# Fitting a helical minibinder to a SWIM-type domain

The chemical problem at this site is that greasy and polar groups lie side by side. The target, a SWIM-type domain-containing protein, offers strands carrying methionine and phenylalanine among aspartate and histidine, bordered by loops and a short helical stretch. A binder has to cover the nonpolar surface without leaving the neighbouring polar groups short of partners.

Target sequence: MSATTSGGDTNTIVAVTERDIRAACEYLFVHSLRDTPGCYHVYGESGAQYFVDLRSGMCTCEDAQYRCPDGGCKHRRRVEFELGEREIPGCIKEHDMDPRLVDALDSVVGEDA

Starting binder: SLNRIRNNAMMHVMKLIMKGKVQSVEEAEKVIEKFLKKKKLSKKEFSELFASVLGFAERFLLYHRRLNQ

Predicted structure:
């Protein structure tokens, strides 16, 4: 059995990434920054605070600074989910989502559609 | 690629702001210009990247100043 890499070719059918799962399911609170449109403050459960700038795709978290993942860190993805700017993978079920995300999605939908 | 240079420039200035080594838009301009001059960029590419990185730095400086007030 060879230990051949299959990541590049066999991953053209990219299912949900771990960052998508964490962005949808982890405790994260998103607060818009009134004075700086397109900028957000994201809080983790521990009280850790992160700045997200959607125009540039930057975040102050270590994942964004250190790994620079395609599609962004979980904090950026969470902001994008809440704004409807990123589609939540269908395999992530609502009952597994962070209630704060569910509340944000309900606020968008529950008005008048 | 230009996106990688742009992201690296943004991270560079962001880290300097977080360390307190860049505290103003004027200082950010100098740091960004110095960083981008080391890259082989056309005049148009330089101008576009400079503008986008500076815009990020301005937004981040505003945020960072509020945290330290």
């Amino acid at each position: 059995m060879s230990a051949t890499t299959s990541g590049g070719d066999t991953n053209t059918i990219v299912a949900v990434t771990e960052r998508d799962i964490r962005a949808a399911c982890e405790y994260l609170f998103v607060h818009s920054l009134r004075d700086t449109p397109g900028c957000y403050h994201v809080y983790g459960e521990s009280g850790a605070q992160y700045f997200v700038d959607l125009r540039s795709g930057m975040c102050t978290c270590e994942d964004a600074q250190y790994r620079c993942p395609d599609g962004g860190c979980k904090h950026r993805r969470r902001v994008e989910f809440e704004l409807g700017e990123r589609e939540i993978p269908g395999c992530i079920k609502e009952h597994d989502m962070d209630p704060r995300l569910v509340d944000a999605l309900d606020s968008v939908v529950g008005e008048d559609a | 690629s230009l996106n990688r240079i742009r992201n690296n420039a943004m991270m560079h200035v962001m880290k300097l702001i977080m360390k307190g080594k860049v505290q103003s838009v004027e200082e950010a301009e100098k740091v960004i210009e110095k960083f981008l001059k080391k890259k082989k960029l056309s005049k148009k590419e330089f101008s576009e990247l400079f503008a986008s990185v500076l815009g990020f730095a301005e937004r981040f400086l505003l945020y960072h100043r509020r945290l330290n007030q």

This 69-residue minibinder meets the target with helices 1 and 3. All structures and binding effects described here are computed, and none has been measured. Each variant is built on and compared with the template, meaning the best design so far.

## The target's strands and the Ser56 loop

F56M replaces a ring on binder helix 3 that rests against the target's Asp53, Ser56 and Met58. The substitution is expected to reduce affinity sharply. No reliable binding arrangement emerges, so its contacts are unknown. Methionine is also nonpolar, which suggests that the ring's broad, rigid shape is what suits this spot.

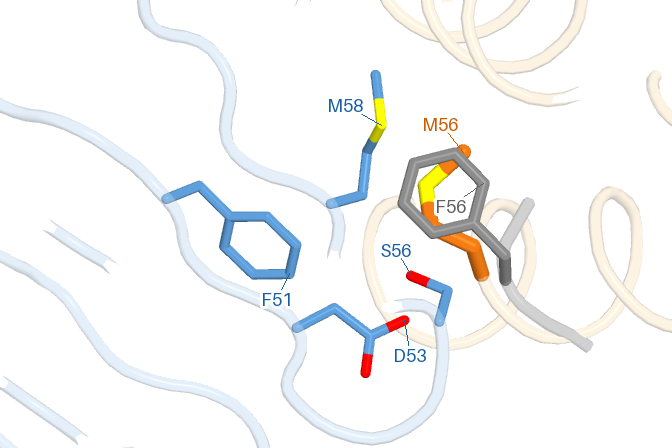
F56M near target Phe51, Asp53, Ser56 and Met58, with the old side chain gray, the new one orange and target residues blue. These views use one predicted model apiece and draw its polar contacts as dashes; the description keeps to bonds found in a majority of the models.

N7H + M14Y + F60L changes both contacting helices. Binder Asn7 grazes target Ser56, Met14 lies against target Met58 and Gln65, and Phe60 covers target Phe51 and Thr60. Together they are expected to reduce affinity. The variant cannot be placed with confidence; losing a ring-to-ring contact may contribute, but no single substitution can be blamed.

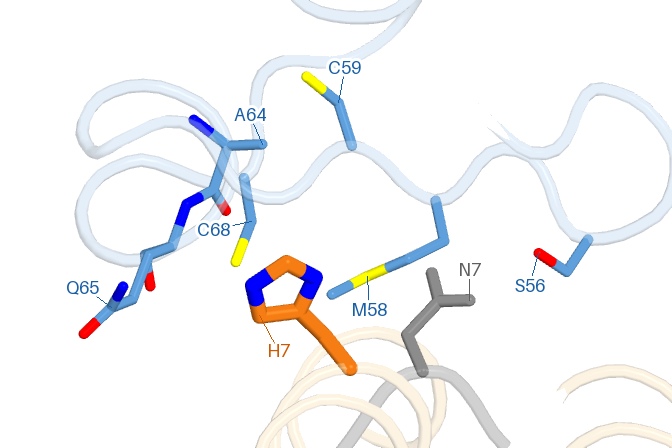
N7H with target Ser56, Met58, Ala64, Gln65 and Cys68.

R6Q alters a helix 1 arginine that hydrogen-bonds to the backbone of target Ser56. Predicted affinity stays about the same, and the template is kept. Glutamine only brushes that serine, so the bond seems to add little, as is common where water competes for the same groups.

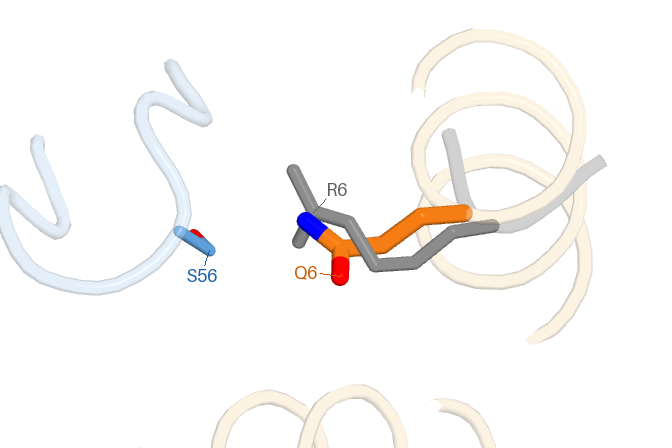
R6Q beside target Ser56.

With R59Q, the binder gives up an arginine that forms a salt bridge with target Asp53 and leans on Cys39 and the like-charged Arg55. A large reduction in affinity is expected. The modelled complex becomes uncertain. The salt bridge probably outweighs any repulsion from target Arg55, and a shorter, neutral amide cannot reproduce it.

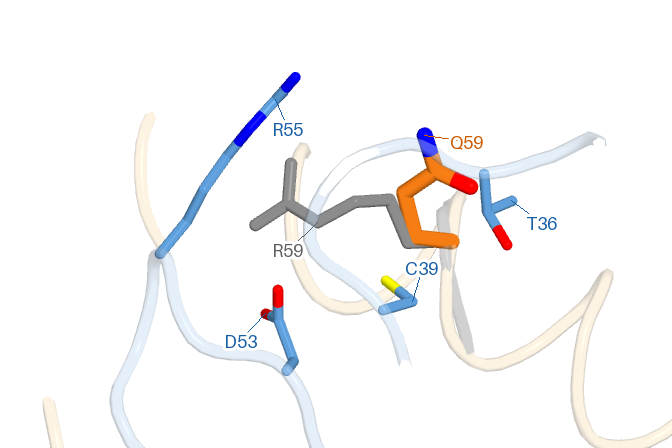
R59Q, laid onto the template's pose, with target Thr36, Cys39, Asp53 and Arg55.

Y63I removes a binder tyrosine that hydrogen-bonds to target His41 and sits against both that residue and Phe51. This is expected to reduce affinity. There is no trustworthy pose to inspect, but isoleucine is short and has no polar tip, so it plausibly leaves the histidine without a partner.

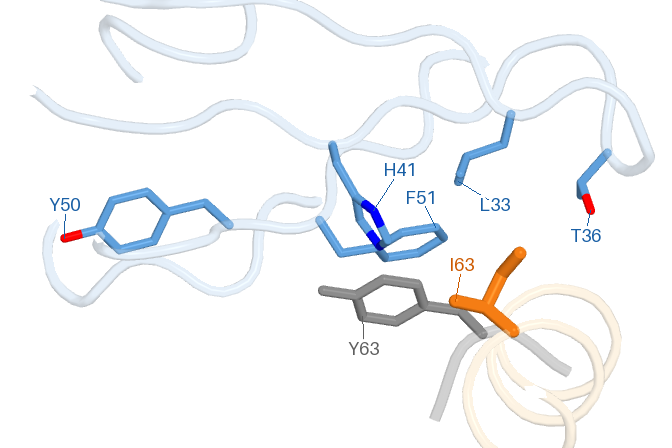
Y63I near target Leu33, His41 and Phe51.

## Helix 1 over the target's Met58 and Gln65

In M11F + M14H + S52A, both outgoing methionines touch target Met58 and Gln65, and binder Met11 also reaches target Cys68. Binder Ser52 has no lasting contact. The combination is expected to enhance affinity greatly, and it becomes the template.

Binder Phe11 now spreads across target Met58, Thr60, Ala64 and Gln65, while His14 rests on target Thr60 and Ala52 skims target Ser56. The unchanged binder Asn7 gains hydrogen bonds to the backbone of target Ala64 and Gln65, plus contact with Cys68. Meanwhile, binder Met10 and Phe56 leave target Ser56, and Phe60 leaves target Thr60. The ring may seat helix 1 in a better position, though this variant alone cannot divide the credit.

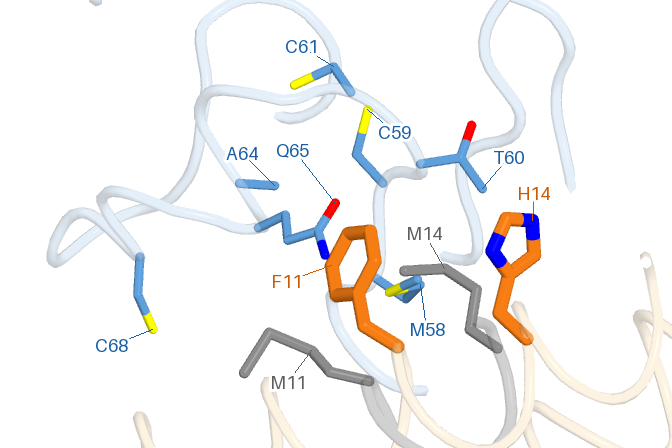
M11F + M14H with target Met58, Thr60, Ala64, Gln65 and Cys68.

F11Y + L62A + R66K modifies that new ring along with two helix 3 residues: Leu62, which touches target Thr36, and Arg66, which pairs with target Asp35. Affinity is expected to fall steeply. Binder Tyr11 keeps only target Gln65, and Ala62 hardly reaches Thr36. Lys66 preserves the salt bridge and binder Met10 returns to target Ser56, so the thinner packing at positions 11 and 62 is the likelier cause.

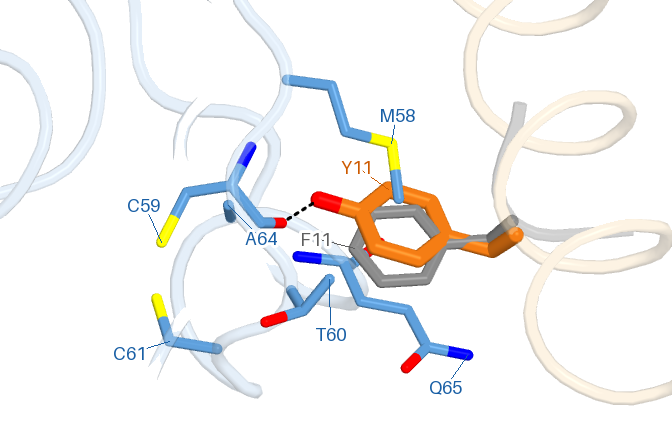
F11Y with target Met58, Thr60, Ala64 and Gln65.

## Helix 3 beside the target's Thr36 and Asp53

L62I swaps the binder leucine on target Thr36 for its isomer. The change is expected to enhance affinity and is carried into the template. Isoleucine touches the same threonine, and binder Met10 regains target Ser56. Branching nearer the backbone may give a closer fit, but the contacts do not really explain the gain.

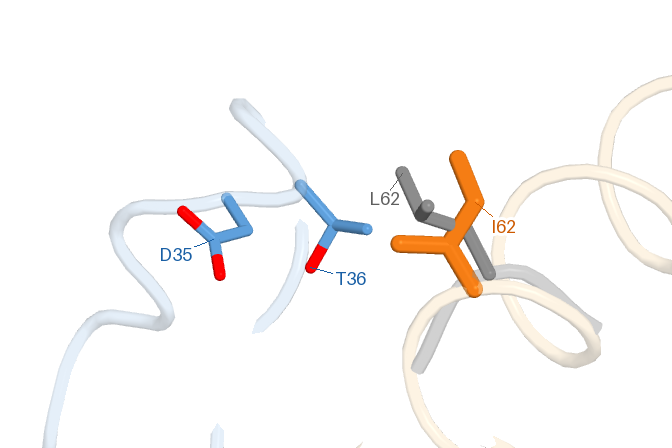
L62I beside target Asp35 and Thr36.

R59I puts a branched hydrocarbon in place of the binder arginine that contacts target Cys39, Asp53 and Arg55. The expected result is a severe reduction in affinity. No dependable pose is found. As with glutamine, the likely trouble is that the target's aspartate loses its counter-charge, and extra hydrophobicity does not compensate.

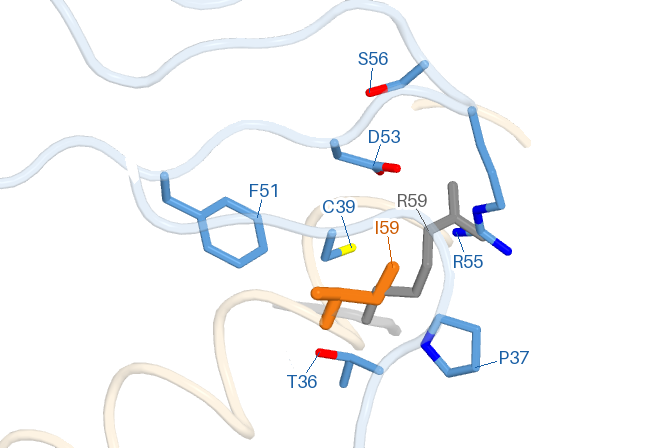
R59I near target Cys39, Asp53 and Arg55.

R59F + F60T + I62V replaces the same arginine, the binder ring on target Phe51 and the isoleucine on target Thr36. This set is expected to reduce affinity heavily, and its placement on the target is unresolved. Removing binder Arg59 could be enough, judging from the single substitutions, so little can be concluded about the other two positions.

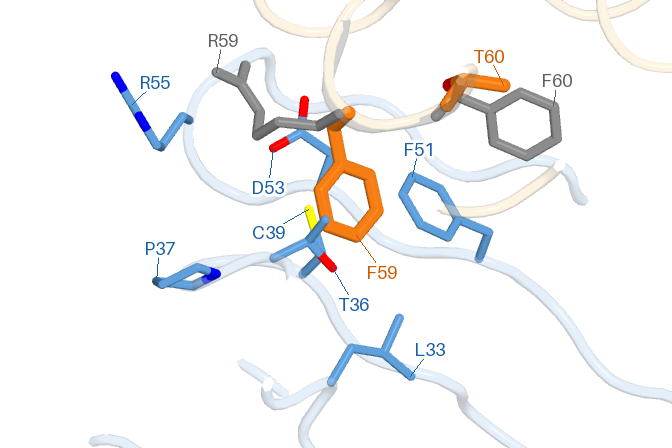
R59F + F60T, laid onto the template's pose, with target Thr36, Phe51, Asp53 and Arg55.

## Helix 1 along the target's helical stretch

N7A trims a binder asparagine that, in this template, hydrogen-bonds to the backbone of target Ala64 and lies against Cys68. Affinity is expected to drop substantially. Alanine makes only glancing contact with target Met58, Ala64 and Cys68. It favors helix formation, but that apparently cannot repay the loss of an amide that reaches the target's backbone.

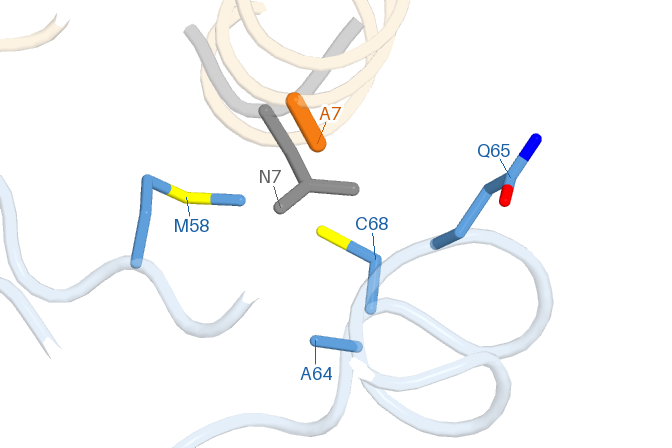
N7A with target Met58, Ala64, Gln65 and Cys68.

F11S exchanges the binder ring spanning target Met58, Thr60, Ala64 and Gln65 for a small polar group. It is expected to reduce affinity by a wide margin. Serine touches only Gln65 and hydrogen-bonds to it, as does binder His14, while binder Phe60 recovers target Thr60. These additions seem a poor trade for the nonpolar surface left uncovered.

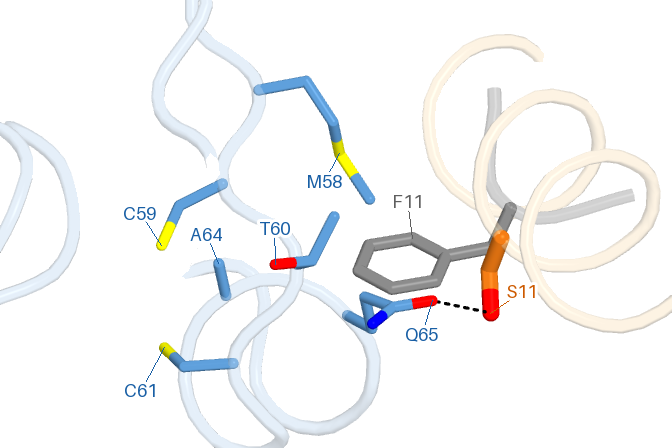
F11S with target Met58, Thr60, Ala64 and Gln65.

R4L concerns an arginine near the start of binder helix 1 that only lightly touches target Gln65, Tyr66, Arg67 and Cys68. A major reduction in affinity is expected. Leucine makes no persistent contact with the target, yet losing such faint interactions hardly accounts for so large an effect.

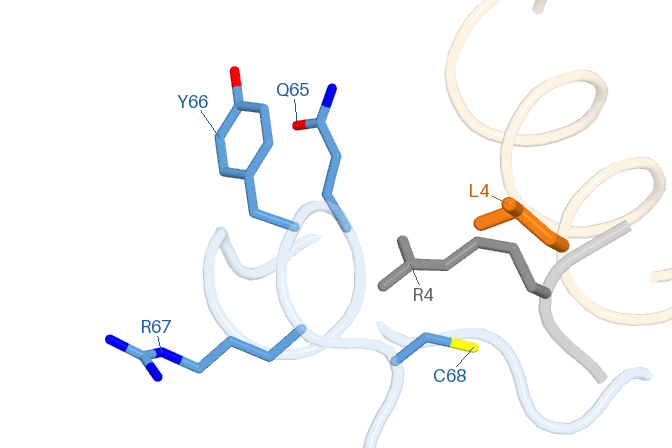
R4L near target Gln65, Tyr66, Arg67 and Cys68.

R4E reverses the charge of that same lightly engaged binder arginine, whose neighbours include target Arg67. It too is expected to reduce affinity greatly. Glutamate finds no stable partner, so a nearby opposite charge is evidently no guarantee of a salt bridge.

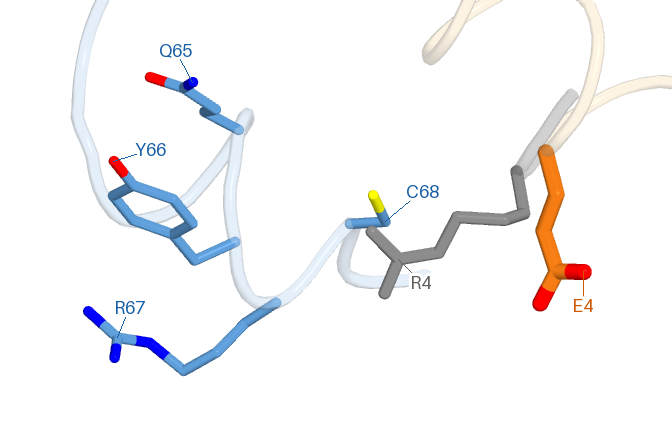
R4E near target Gln65, Tyr66, Arg67 and Cys68.

R4K keeps the positive charge where binder Arg4 brushes the target from Gln65 to Cys68. Expected affinity again falls a long way. Lysine also stays off the target, so charge alone is not enough. Arginine's reach or its flat guanidinium group may matter, although the contacts leave the reason open.

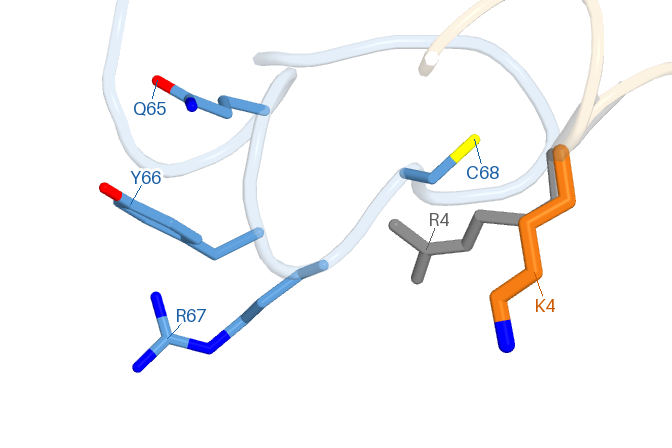
R4K near target Gln65, Tyr66, Arg67 and Cys68.

F11Y, now by itself, adds a hydroxyl to the binder ring lying on target Met58, Thr60, Ala64 and Gln65. The prediction is a large reduction in affinity. Tyrosine retains Met58 and Gln65 and hydrogen-bonds to the backbone of target Cys59, but loses Thr60 and Ala64. Accommodating the hydroxyl probably displaces the ring, which could also explain the earlier combination containing F11Y.

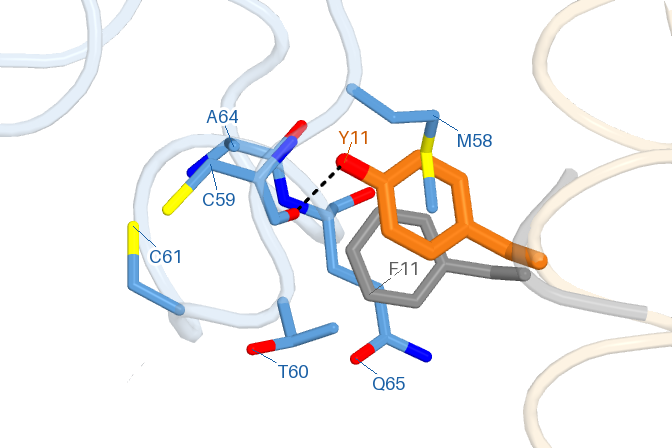
F11Y with target Met58, Cys59, Thr60, Ala64 and Gln65.

## The His41 edge and the face of helix 1

Y63E introduces an acid where the binder tyrosine touches target Leu33, His41 and Phe51 and hydrogen-bonds to the histidine. Affinity is expected to be enhanced, making this the new template. Glutamate keeps all those contacts, including the hydrogen bond. Its methylene groups can pack while its carboxylate may be a stronger partner for histidine. Read alongside Y63I, this suggests that the position needs a polar tip more than a ring.

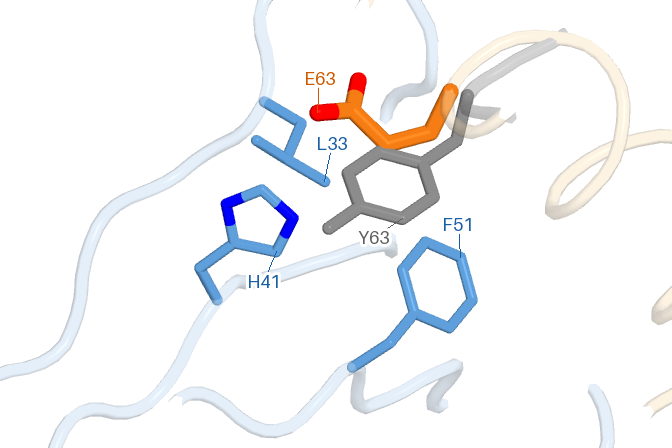
Y63E with target Leu33, His41 and Phe51.

R6A + N7F + M10L makes one face of binder helix 1 more hydrophobic. Arg6 bonds to the backbone of target Ser56, Asn7 to that of target Ala64 and Gln65, and Met10 rests on target Ser56 and Met58. The trio is expected to reduce affinity drastically. No convincing complex is obtained. Given R6Q and N7A, the missing asparagine is a reasonable suspect, though the other changes may contribute.

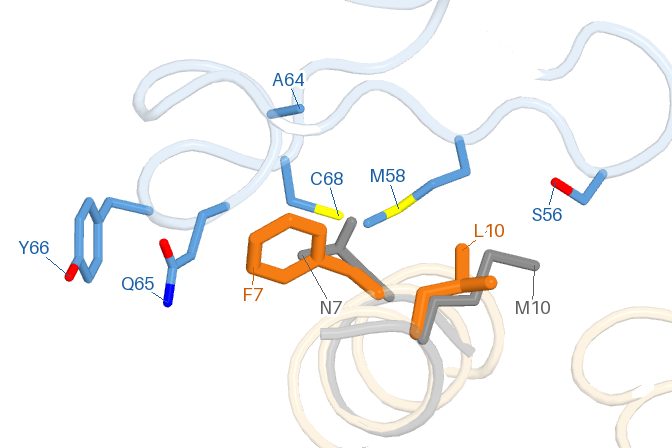
N7F + M10L, laid onto the template's pose, with target Ser56, Met58, Ala64 and Gln65.

F11A leaves just a methyl group where the binder ring covers target Met58, Thr60, Ala64 and Gln65. This is expected to reduce affinity profoundly. Alanine reaches only Gln65. Elsewhere, binder Asn7 loses its bond to target Gln65, Met10 leaves target Ser56, and Glu63 loses its bond to target His41 while approaching the like-charged Asp35. The ring thus seems to help position both helices.

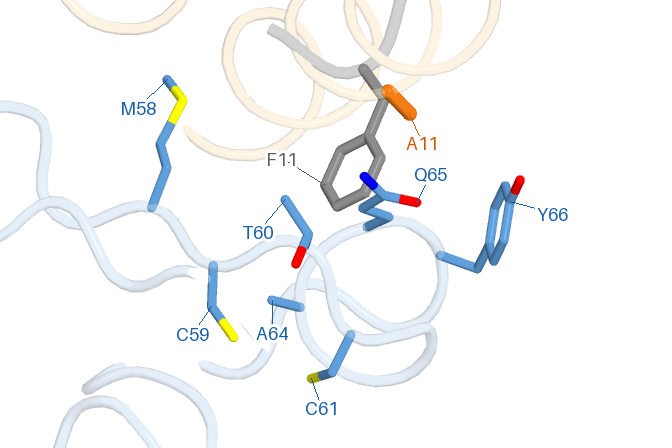
F11A with target Met58, Thr60, Ala64 and Gln65.

## What the site asks of a binder

The best design overall carries M11F + M14H + S52A + L62I + Y63E. Its interface is modelled with confidence, and its expected affinity is far above that of the starting binder.

Final binder: SLNRIRNNAMFHVHKLIMKGKVQSVEEAEKVIEKFLKKKKLSKKEFSELFAAVLGFAERFLIEHRRLNQ

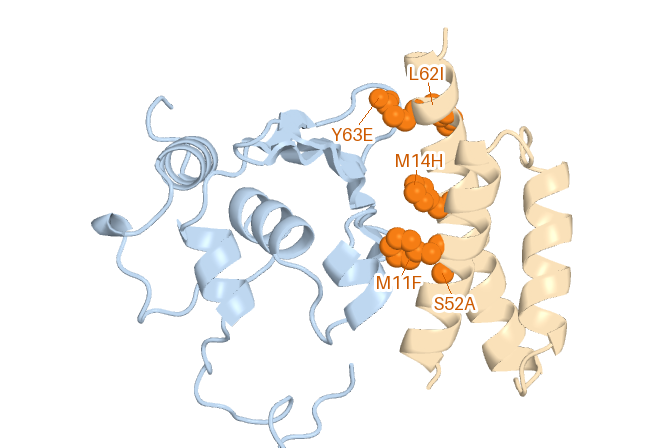
The final complex, with the target pale blue, the binder pale orange and side chains that differ from the start as orange spheres.

On helix 1, the predictions favor phenylalanine at position 11 to cover target Met58, Thr60, Ala64 and Gln65, and asparagine at 7 to bond with the target's backbone. They also favor arginine at 4, despite its faint contacts, while position 6 tolerates glutamine. Binder His14 and Ala52 come with the improved design, but their separate value is unknown.

On helix 3, they favor an aromatic ring at 56 against target Met58, arginine at 59 for target Asp53, isoleucine at 62 on target Thr36, and glutamate at 63 for target His41. Binder Phe60 on target Phe51 is sensible to keep, although it is never changed alone.

The predictions argue against shrinking or hydroxylating binder Phe11, neutralizing Arg59, and putting plain hydrocarbon at 7 or 63. Even conservative swaps such as R4K and F56M deserve caution, and a new hydrogen bond is unlikely to help here if it costs well-fitted nonpolar packing.